The target is the LPS export ABC transporter periplasmic protein LptC from Chromatiales.

Target sequence: MRIWLLSMLMVLLGITWWFSRPEVISTTKPTAGQEPIQDHFVSGLKLRQFDTGGNLSHVLQAQQTRHYLKSGITLLQQPNYVLYTNQQPVWRIDAEKGELAQDQSLLQLLGKTIIHREGDENHPPLHILSSYRNIRPEEEYAETAAPVTVTSDQNWIESVGMQAWLKSPGRIRFLAQTRAHYVAQ

Starting minibinder: MKVQFEISDGGAFIEIEDDEDLLDDFDENDDDDENLRAELDLYLGDDGFELVFRIFKKDDDDDDDEKLLFQFRITIKAKGKKISVEVYADDN

Here is the predicted structure of the unmutated complex.
């Protein structure tokens, strides 16, 4: 059995308890029976959220996680965020780094950030690129003030800034310096 | 603000520049442009995408009352179905 599997289990247990209770489980190394206030907990992350009908609605994953007990902030490496509708993954968001607020109301994605929407029989797939995004998971809302590029097949939209309401059916607002090019087939 | 569009056999092109990126243009009537606000939205409806551009005129007193002056709507569907363009303008 690989030691990283045990680490993943420890993270899942700690993360679940973290969301349920404000009390903190300290699993720090033994040092004279008293540990300095170590706000670090390095492990993988997988969070699942279900709607009131018991269906999976959101999944947040990261390769490595550090949690700071004093501030409650969680730092994420290579976060991946997936939104489900009708038990199908519709939106996928990848970034190089992320910060999750203590109450999980805000997820900040940093570095190269890619949003992908799955295509279907009526919609081509979408890709959205920017350098950072603020995500409010409960609202299924994302925004950025950075330059954004949206592509779908041969179509594209560019702007500075974007707001996205990702709940079905979905809407994306482009804020400034906007150019759009659509090619009919 | 500048709006350009072109419709042809193969598609459509829209360019909306609500800020000047160069001040060497004819810098006339910039005050009129500052009373205008534009929105570009992409709706992900059940039957396809709708790209909607709207231009509003702001009330000088407050931003509470805005009048829709101009609207473009382009409907985009998968598999290269027809582009529909719908224009609304209010010059009252």
């Amino acid at each position: 059995m690989r030691i990283w599997l045990l680490s993943m289990l420890m993270v899942l247990l700690g993360i679940t308890w973290w969301f349920s209770r404000p009390e903190v489980i300290s699993t720090t190394k033994p040092t004279a029976g008293q540990e300095p206030i170590q706000d670090h907990f390095v492990s993988g992350l997988k969070l699942r959220q279900f709607d009131t009908g018991g269906n999976l609605s959101h999944v947040l994953q990261a390769q490595q996680t550090r949690h700071y007990l004093k501030s409650g902030i969680t730092l994420l490496q290579q976060p991946n965020y997936v939104l489900y509708t009708n038990q199908q993954p519709v939106w996928r968001i990848d970034a190089e780094k992320g910060e999750l607020a203590q109450d999980q109301s805000l997820l900040q994605l940093l570095g190269k950030t890619i949003i992908h929407r799955e295509g279907d029989e009526n919609h081509p797939p979408l890709h959205i690129l920017s350098s950072y995004r603020n995500i409010r998971p409960e609202e299924e809302y994302a925004e950025t003030a950075a330059p954004v590029t949206v592509t779908s097949d041969q179509n594209w939209i560019e702007s500075v800034g974007m707001q996205a309401w990702l709940k079905s059916p979905g809407r994306i607002r482009f804020l400034a310096q906007t150019r759009a090019h659509y090619v009919a087939q | 603000m500048k709006v350009q569009f072109e419709i042809s056999d193969g598609g459509a092109f829209i360019e909306i520049e609500d800020d000047e990126d160069l001040l060497d243009d004819f810098d006339e009537n910039d005050d009129d442009d500052e009373n205008l606000r534009a929105e570009l939205d992409l709706y992900l409806g059940d039957d396809g995408f709708e790209l909607v551009f709207r231009i509003f005129k702001k009330d000088d007193d407050d931003d509470d009352d805005e009048k829709l002056l101009f609207q473009f709507r382009i409907t985009i569907k998968a598999k290269g179905k027809k582009i529909s363009v719908e224009v609304y303008a209010d010059d009252n």

All structures and binding changes here are computed predictions, not experimental observations.

The first variant combines Phe13→Tyr, Leu40→Ala, Leu42→Lys and Phe49→Tyr, and comes out far behind the starting design, our initial baseline, in the prediction. In that baseline, Leu40 and Leu42 on binder strand 4 cover the target's Phe174, with Leu42 also reaching Leu126 and Ile172. The variant has no reliable pose, but shrinking one leucine and charging the other plausibly spoils this hydrophobic patch.

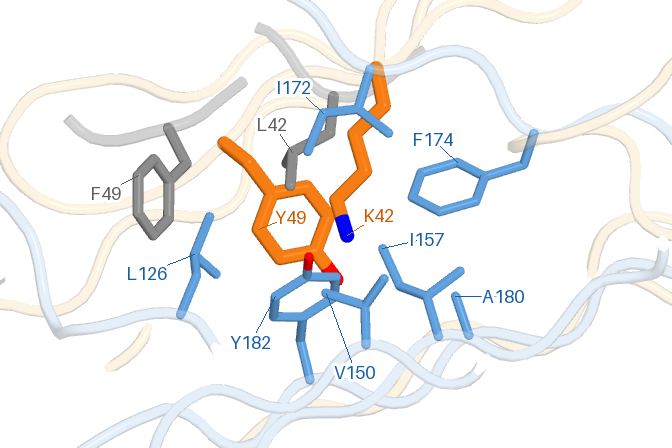
Leu42→Lys and Phe49→Tyr on the baseline pose near target Leu126, Ile172 and Phe174, with old side chains gray, new ones orange and the target blue. Each close-up shows one of several predicted models, with close polar atoms joined by dashes; the text counts only contacts that most of the models share.

With Gly10→Met, Asp19→Thr, Leu42→Tyr and Tyr43→Arg, the prediction again falls far behind. No convincing complex forms. Tyrosine may be too bulky for Leu42's site, and the new arginine replaces a ring that lay against the target's Arg171, inviting charge repulsion.

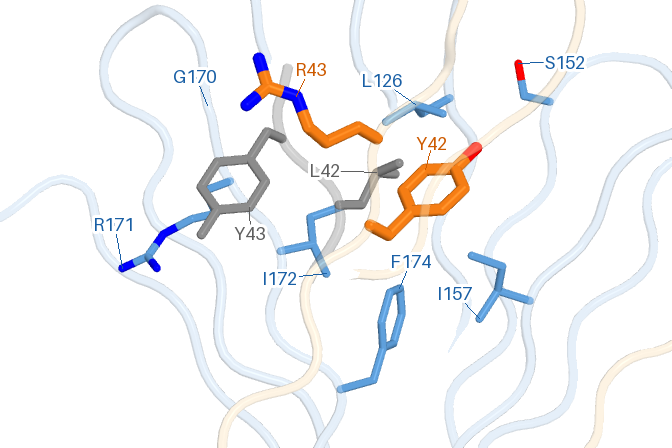
Leu42→Tyr and Tyr43→Arg beside target Arg171, Ile172 and Phe174.

Ala12→Thr, Asp18→Ser, Leu40→Ile and Leu51→Ser also come out far behind. The model cannot place this binder with confidence. Isoleucine branches closer to the backbone than Leu40 and may fit the target's Phe174 and Thr178 less well, while Ser51 puts a polar group where leucine grazed target Ile157 and Ala180.

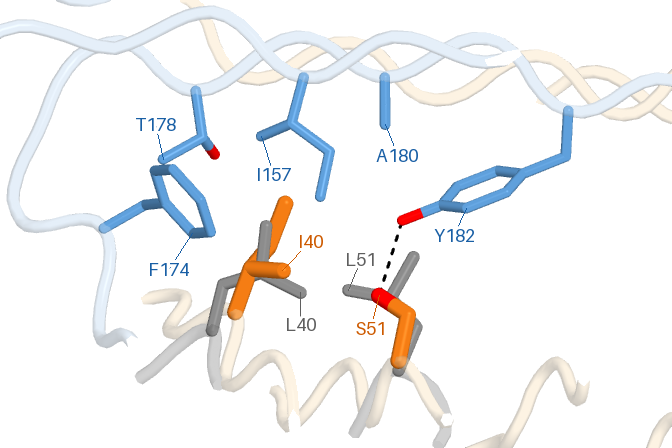
Leu40→Ile and Leu51→Ser with target Ile157, Phe174, Thr178 and Ala180.

Next come Ala12→Gln, Leu40→Trp, Leu44→Phe and Gly48→Gln, which land far behind in the prediction. All four original residues hydrogen-bond to the target through their backbones, and all four grow larger. Crowding could disrupt those bonds, though without a trustworthy pose no single edit can be blamed.

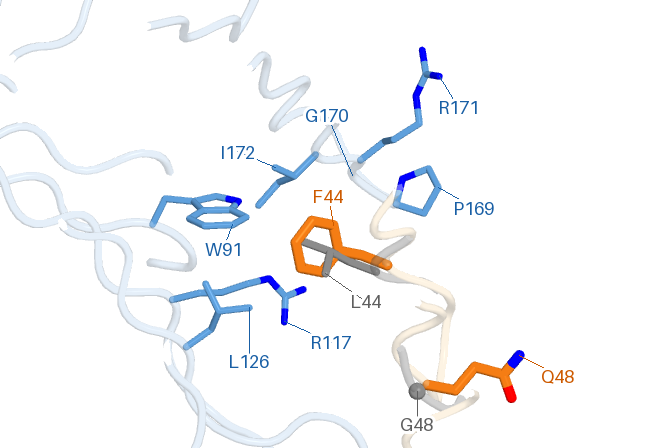
Leu44→Phe and Gly48→Gln near target Trp91, Arg117 and Gly170.

The variant with Ala12→Arg, Glu17→Ile and Lys81→Arg comes out behind. Position 12 loses its backbone hydrogen bond to the target's Tyr182, and binder Gly10 and Ile14 lose theirs to Ala184 and Ala180. None of the new residues makes a lasting contact, so the likely cost is the unpairing of binder strand 2.

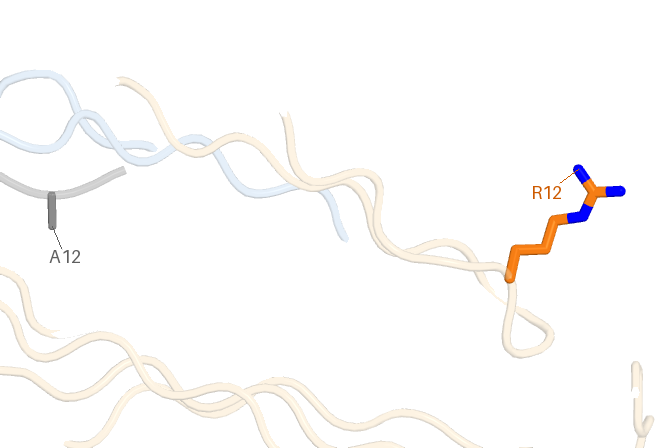
Ala12→Arg, with the old binder laid onto the new pose.

Gly10→Ser, Glu15→Phe and Lys79→His come out level with the baseline and are not kept. Ser10 retains the backbone bond to target Ala184. Phe15 gives up glutamate's salt bridge to target Arg179 but still lies against it, suggesting that this charge pair is dispensable or compensated elsewhere.

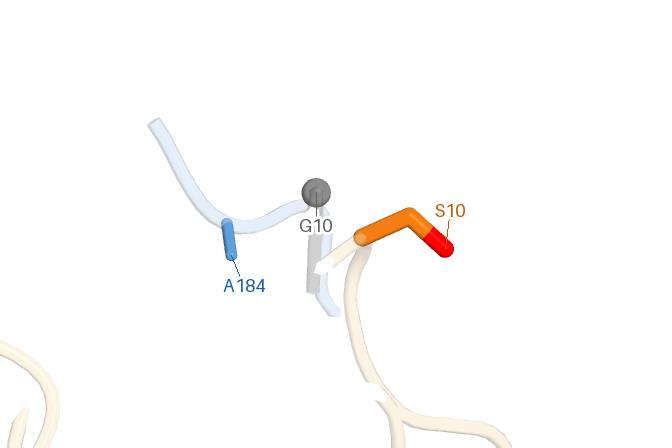
Gly10→Ser beside target Ala184.

The prediction puts Glu39→Asp, Leu42→Glu, Leu44→Ala and Ala78→Gly far behind. There is no dependable pose to inspect. A carboxylate at 42 would face the target's nonpolar Ile172 and Phe174, where shedding its water is costly, and Ala44 lacks most of the side chain that reached target Trp91.

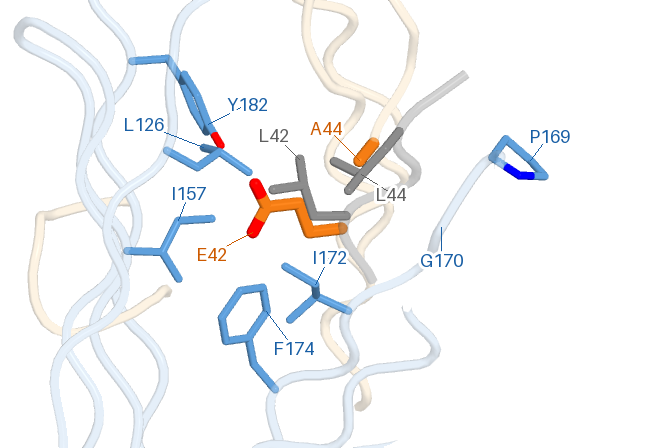
Leu42→Glu and Leu44→Ala on the baseline pose near target Leu126, Ile172 and Phe174.

Phe13→Leu, Glu15→Met, Asp19→Ser and Leu51→Trp come out behind. On binder strand 5, Trp51 spreads across the target's Asn155, Ile157 and Ala180 through Tyr182, a surface leucine only brushed. More contact is not necessarily a better fit: the indole may crowd the interface, or the smaller Leu13 against target His181 may outweigh it. The Arg179 salt bridge also goes, although its loss was tolerated earlier.

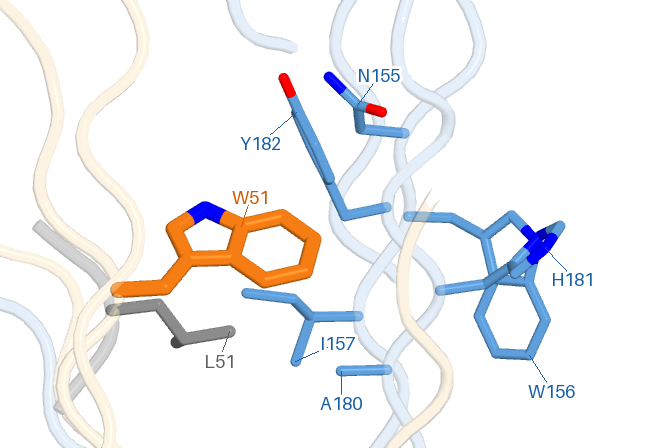
Leu51→Trp with target Asn155, Ile157, Ala180, His181 and Tyr182.

Met1→Leu, Tyr43→Ile and Leu44→Phe come out ahead in the prediction and become the baseline. On strand 4, Phe44 keeps leucine's contacts with target Trp91 and Gly170 and adds Arg117, His123, Leu126 and Ile172. Ile43 still rests on target Arg171, and Leu1 stays off the interface. The ring filling this pocket is the likeliest benefit, though it is not tested alone. The same edit appeared in the fourth variant, whose other edits now look more suspect.

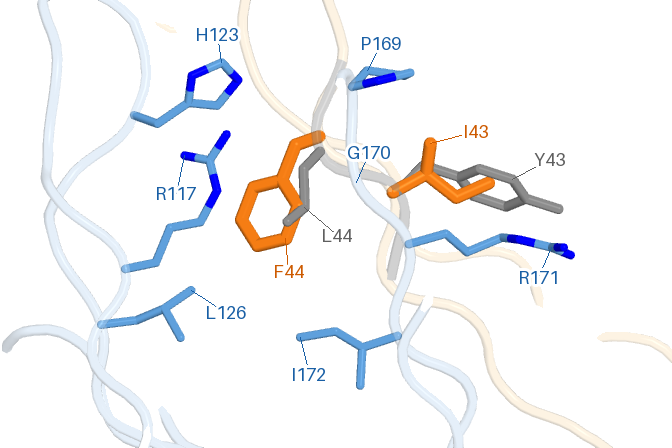
Leu44→Phe and Tyr43→Ile among target Arg117, His123, Leu126, Arg171 and Ile172.

Adding Gly45→Leu, Phe49→Pro, Ile74→Leu and Lys81→Pro moves the prediction ahead again, and all four carry forward. Leu74 and Pro81, on strands 6 and 7, now press against the target's Tyr182, which Phe49 previously touched. Pro49 meets target His123 instead, while Leu45 keeps the backbone bond to that histidine. Better nonpolar cover around Tyr182 may explain the gain.

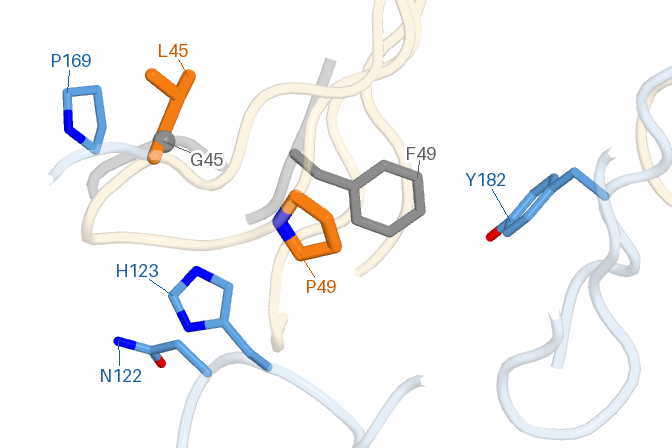
Phe49→Pro and Gly45→Leu near target Asn122, His123, Pro169 and Tyr182.

Against this new baseline, Glu17→Asn, Asp41→Ser, Leu42→Glu and Phe44→Leu come out far behind. The model finds no credible pose. Serine cannot replace Asp41's salt bridges to the target's Arg171 and Arg173, and a charge again sits at the hydrophobic position 42. Both probably add to the cost of losing the ring at 44.

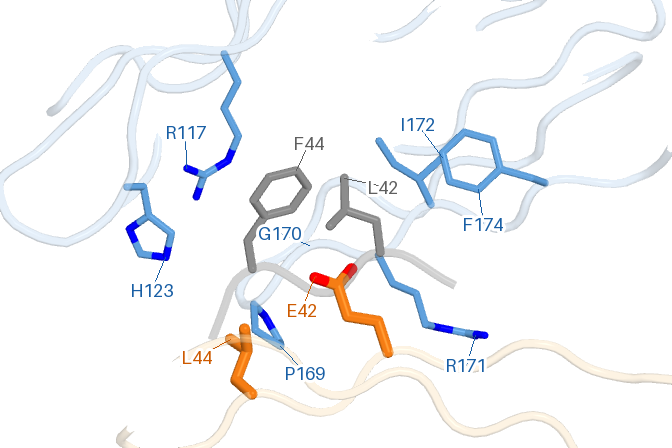
Phe44→Leu and Leu42→Glu on the baseline pose near target Arg117, His123, Ile172 and Phe174.

Asp9→Leu, Asp18→His, Ile43→Val and Leu74→Met leave the design behind in the prediction. His18 gains a backbone bond to target Thr178, but binder Gly10, Ala12 and Ile14 lose theirs, which suggests that strand 2 has slipped. The shorter Val43 only skims target Arg171, while Met74 still reaches Tyr182.

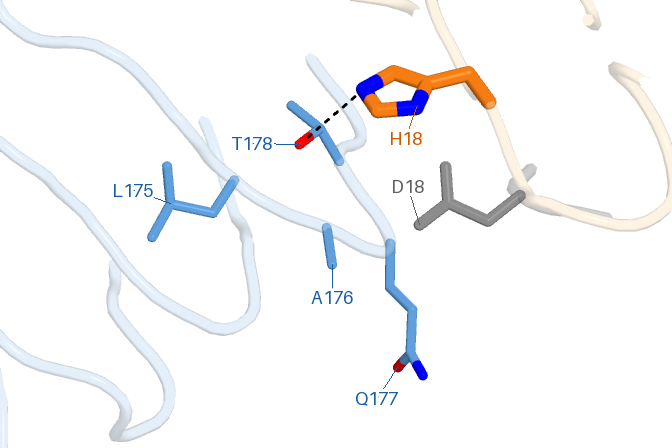
Asp18→His near target Leu175 through Thr178, with the old binder laid onto the new pose.

Three reversions, Phe44→Leu, Leu45→Gly and Leu74→Ile, together come out behind. Leu44 still touches the target's Trp91 but falls short of Leu126 and Ile172, and Ile74 lets go of target Tyr182. Gly45 keeps its backbone bond. This supports a role for packing at 44 and 74 without separating the two.

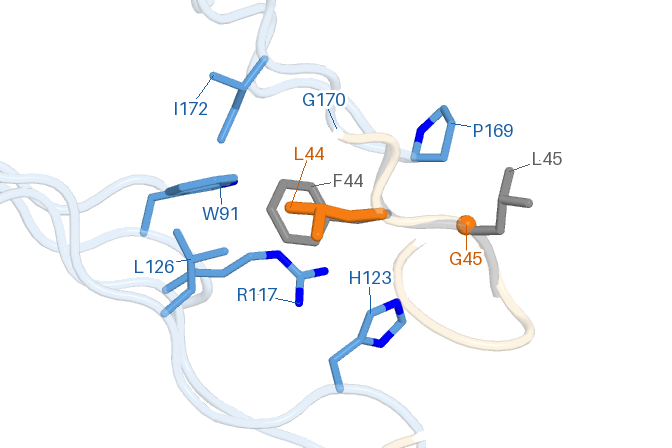
Phe44→Leu and Leu45→Gly with target Trp91, His123, Leu126 and Ile172.

The prediction places Phe13→Leu, Leu40→Ser, Leu42→Ile and Asp47→Asn behind as well. Ser40 and Ile42 preserve the backbone bonds to target Phe174 and Ile172, so strand 4 stays paired. However, serine offers less nonpolar surface, Leu13 misses target Trp156, which phenylalanine reached, and binder Ile16 no longer rests on target Thr178. Any of these could contribute.

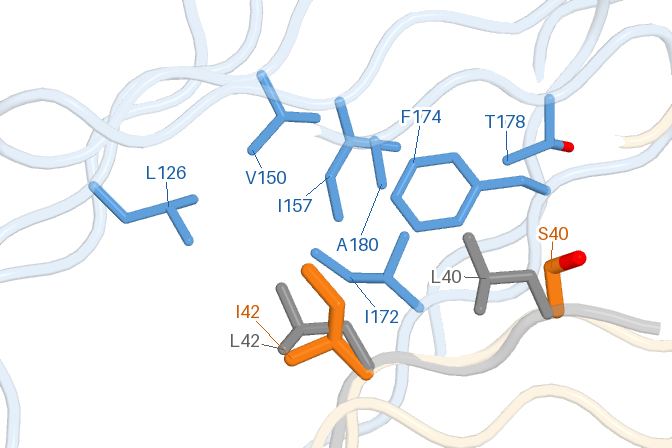
Leu42→Ile and Leu40→Ser near target Ile157, Ile172, Phe174 and Thr178.

Ala12→Leu, Leu40→Ser, Phe44→Tyr and Gly48→Ser come out far behind. No reliable complex emerges. Ser40 allowed a pose in the previous variant, so the other edits or their combination are probably involved. Tyr44's hydroxyl may not fit the pocket, and Leu12 may disturb strand pairing.

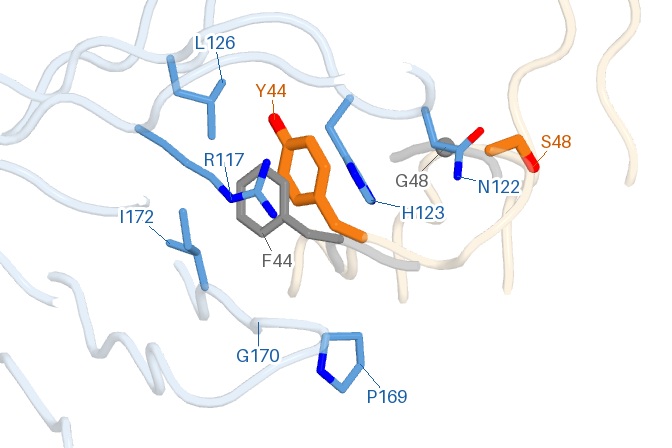
Phe44→Tyr and Gly48→Ser beside target Arg117, Asn122, His123 and Leu126.

With Phe5→Ile, Asp25→Arg, Ala38→Lys and Lys79→Asp, the variant comes out ahead and becomes the baseline. None of these positions had a stable target contact, yet the pose shifts. Binder strand 1 takes over from strand 2: Leu1, Val3 and Ile5 form backbone bonds with the target's Ala184, Tyr182 and Ala180, and Val3 also lies against Tyr182. Isoleucine's preference for strands may help, but the contacts do not reveal which edit causes the switch.

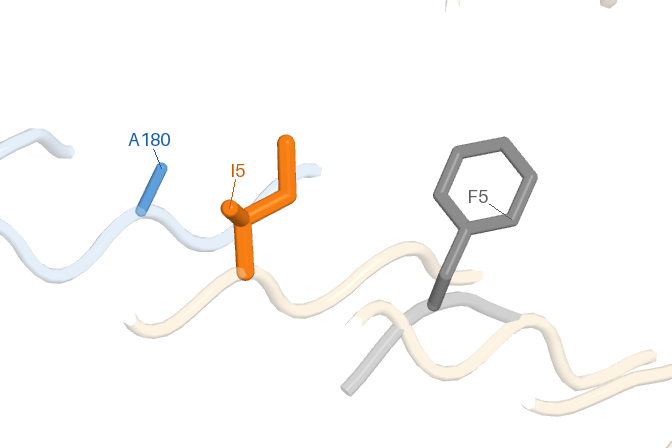
Phe5→Ile beside target Ala180, with the old binder laid onto the new pose.

Lys2→Glu, Gln4→Lys and Glu28→Val come out about even in the prediction and are not kept. On strand 1, Glu2 keeps the contact with target Val183 and adds a hydrogen bond to His181, which Lys4 now leans on too. Val28 stays clear of the target. Such polar contacts compete with water, which may be why they add little.

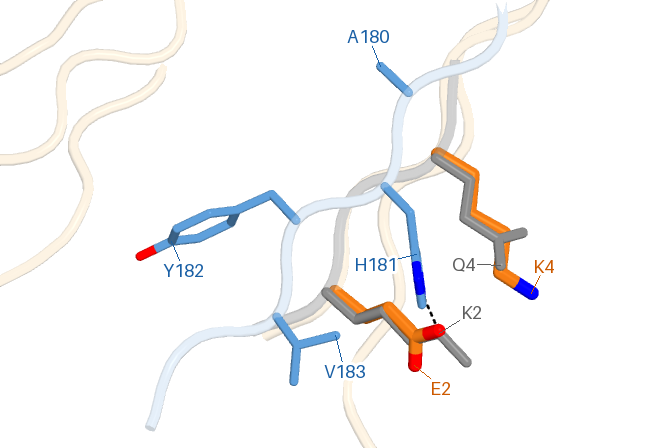
Lys2→Glu and Gln4→Lys with target His181 and Val183.

The best design is therefore the baseline established by Phe5→Ile, Asp25→Arg, Ala38→Lys and Lys79→Asp. It also carries Met1→Leu, Tyr43→Ile, Leu44→Phe, Gly45→Leu, Phe49→Pro, Ile74→Leu and Lys81→Pro, and comes out far ahead of the start, with a confidently predicted interface.

Final sequence: LKVQIEISDGGAFIEIEDDEDLLDRFDENDDDDENLRKELDLIFLDDGPELVFRIFKKDDDDDDDEKLLFQFRLTIKADGPKISVEVYADDN

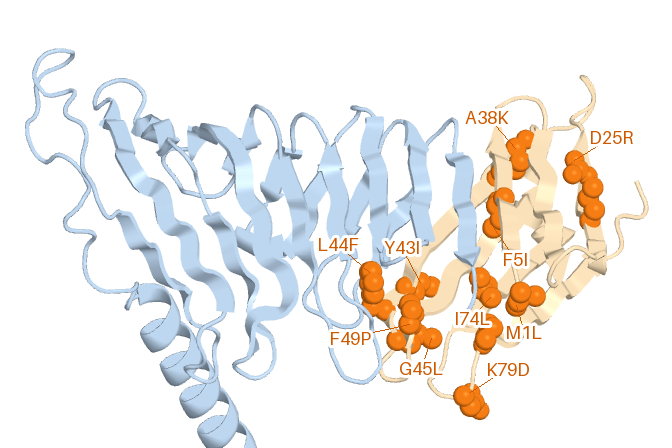
The final complex, with the target pale blue, the binder pale orange and side chains that differ from the start as orange spheres.

The predictions favor a binder that pairs backbone to backbone with two stretches of LptC. Binder positions 1, 3, 5 and 7 run along target Ala184 to Thr178, and positions 40, 42 and 44 along target Phe174 to Gly170. The preferred side chains are leucine at 40 and 42, phenylalanine at 44 in the pocket by target Trp91, and isoleucine at 43 against target Arg171. Binder Glu39 and Asp41 supply acids for the target's Arg171 and Arg173, while nonpolar Val3, Leu74, Ile76 and Pro81 surround its Tyr182.

Since the edits always come in groups, the warnings are inferences. The predictions disfavor charge or an aromatic ring at 42, replacing Leu40, shrinking or hydroxylating Phe44, and extra bulk that may crowd the paired strands.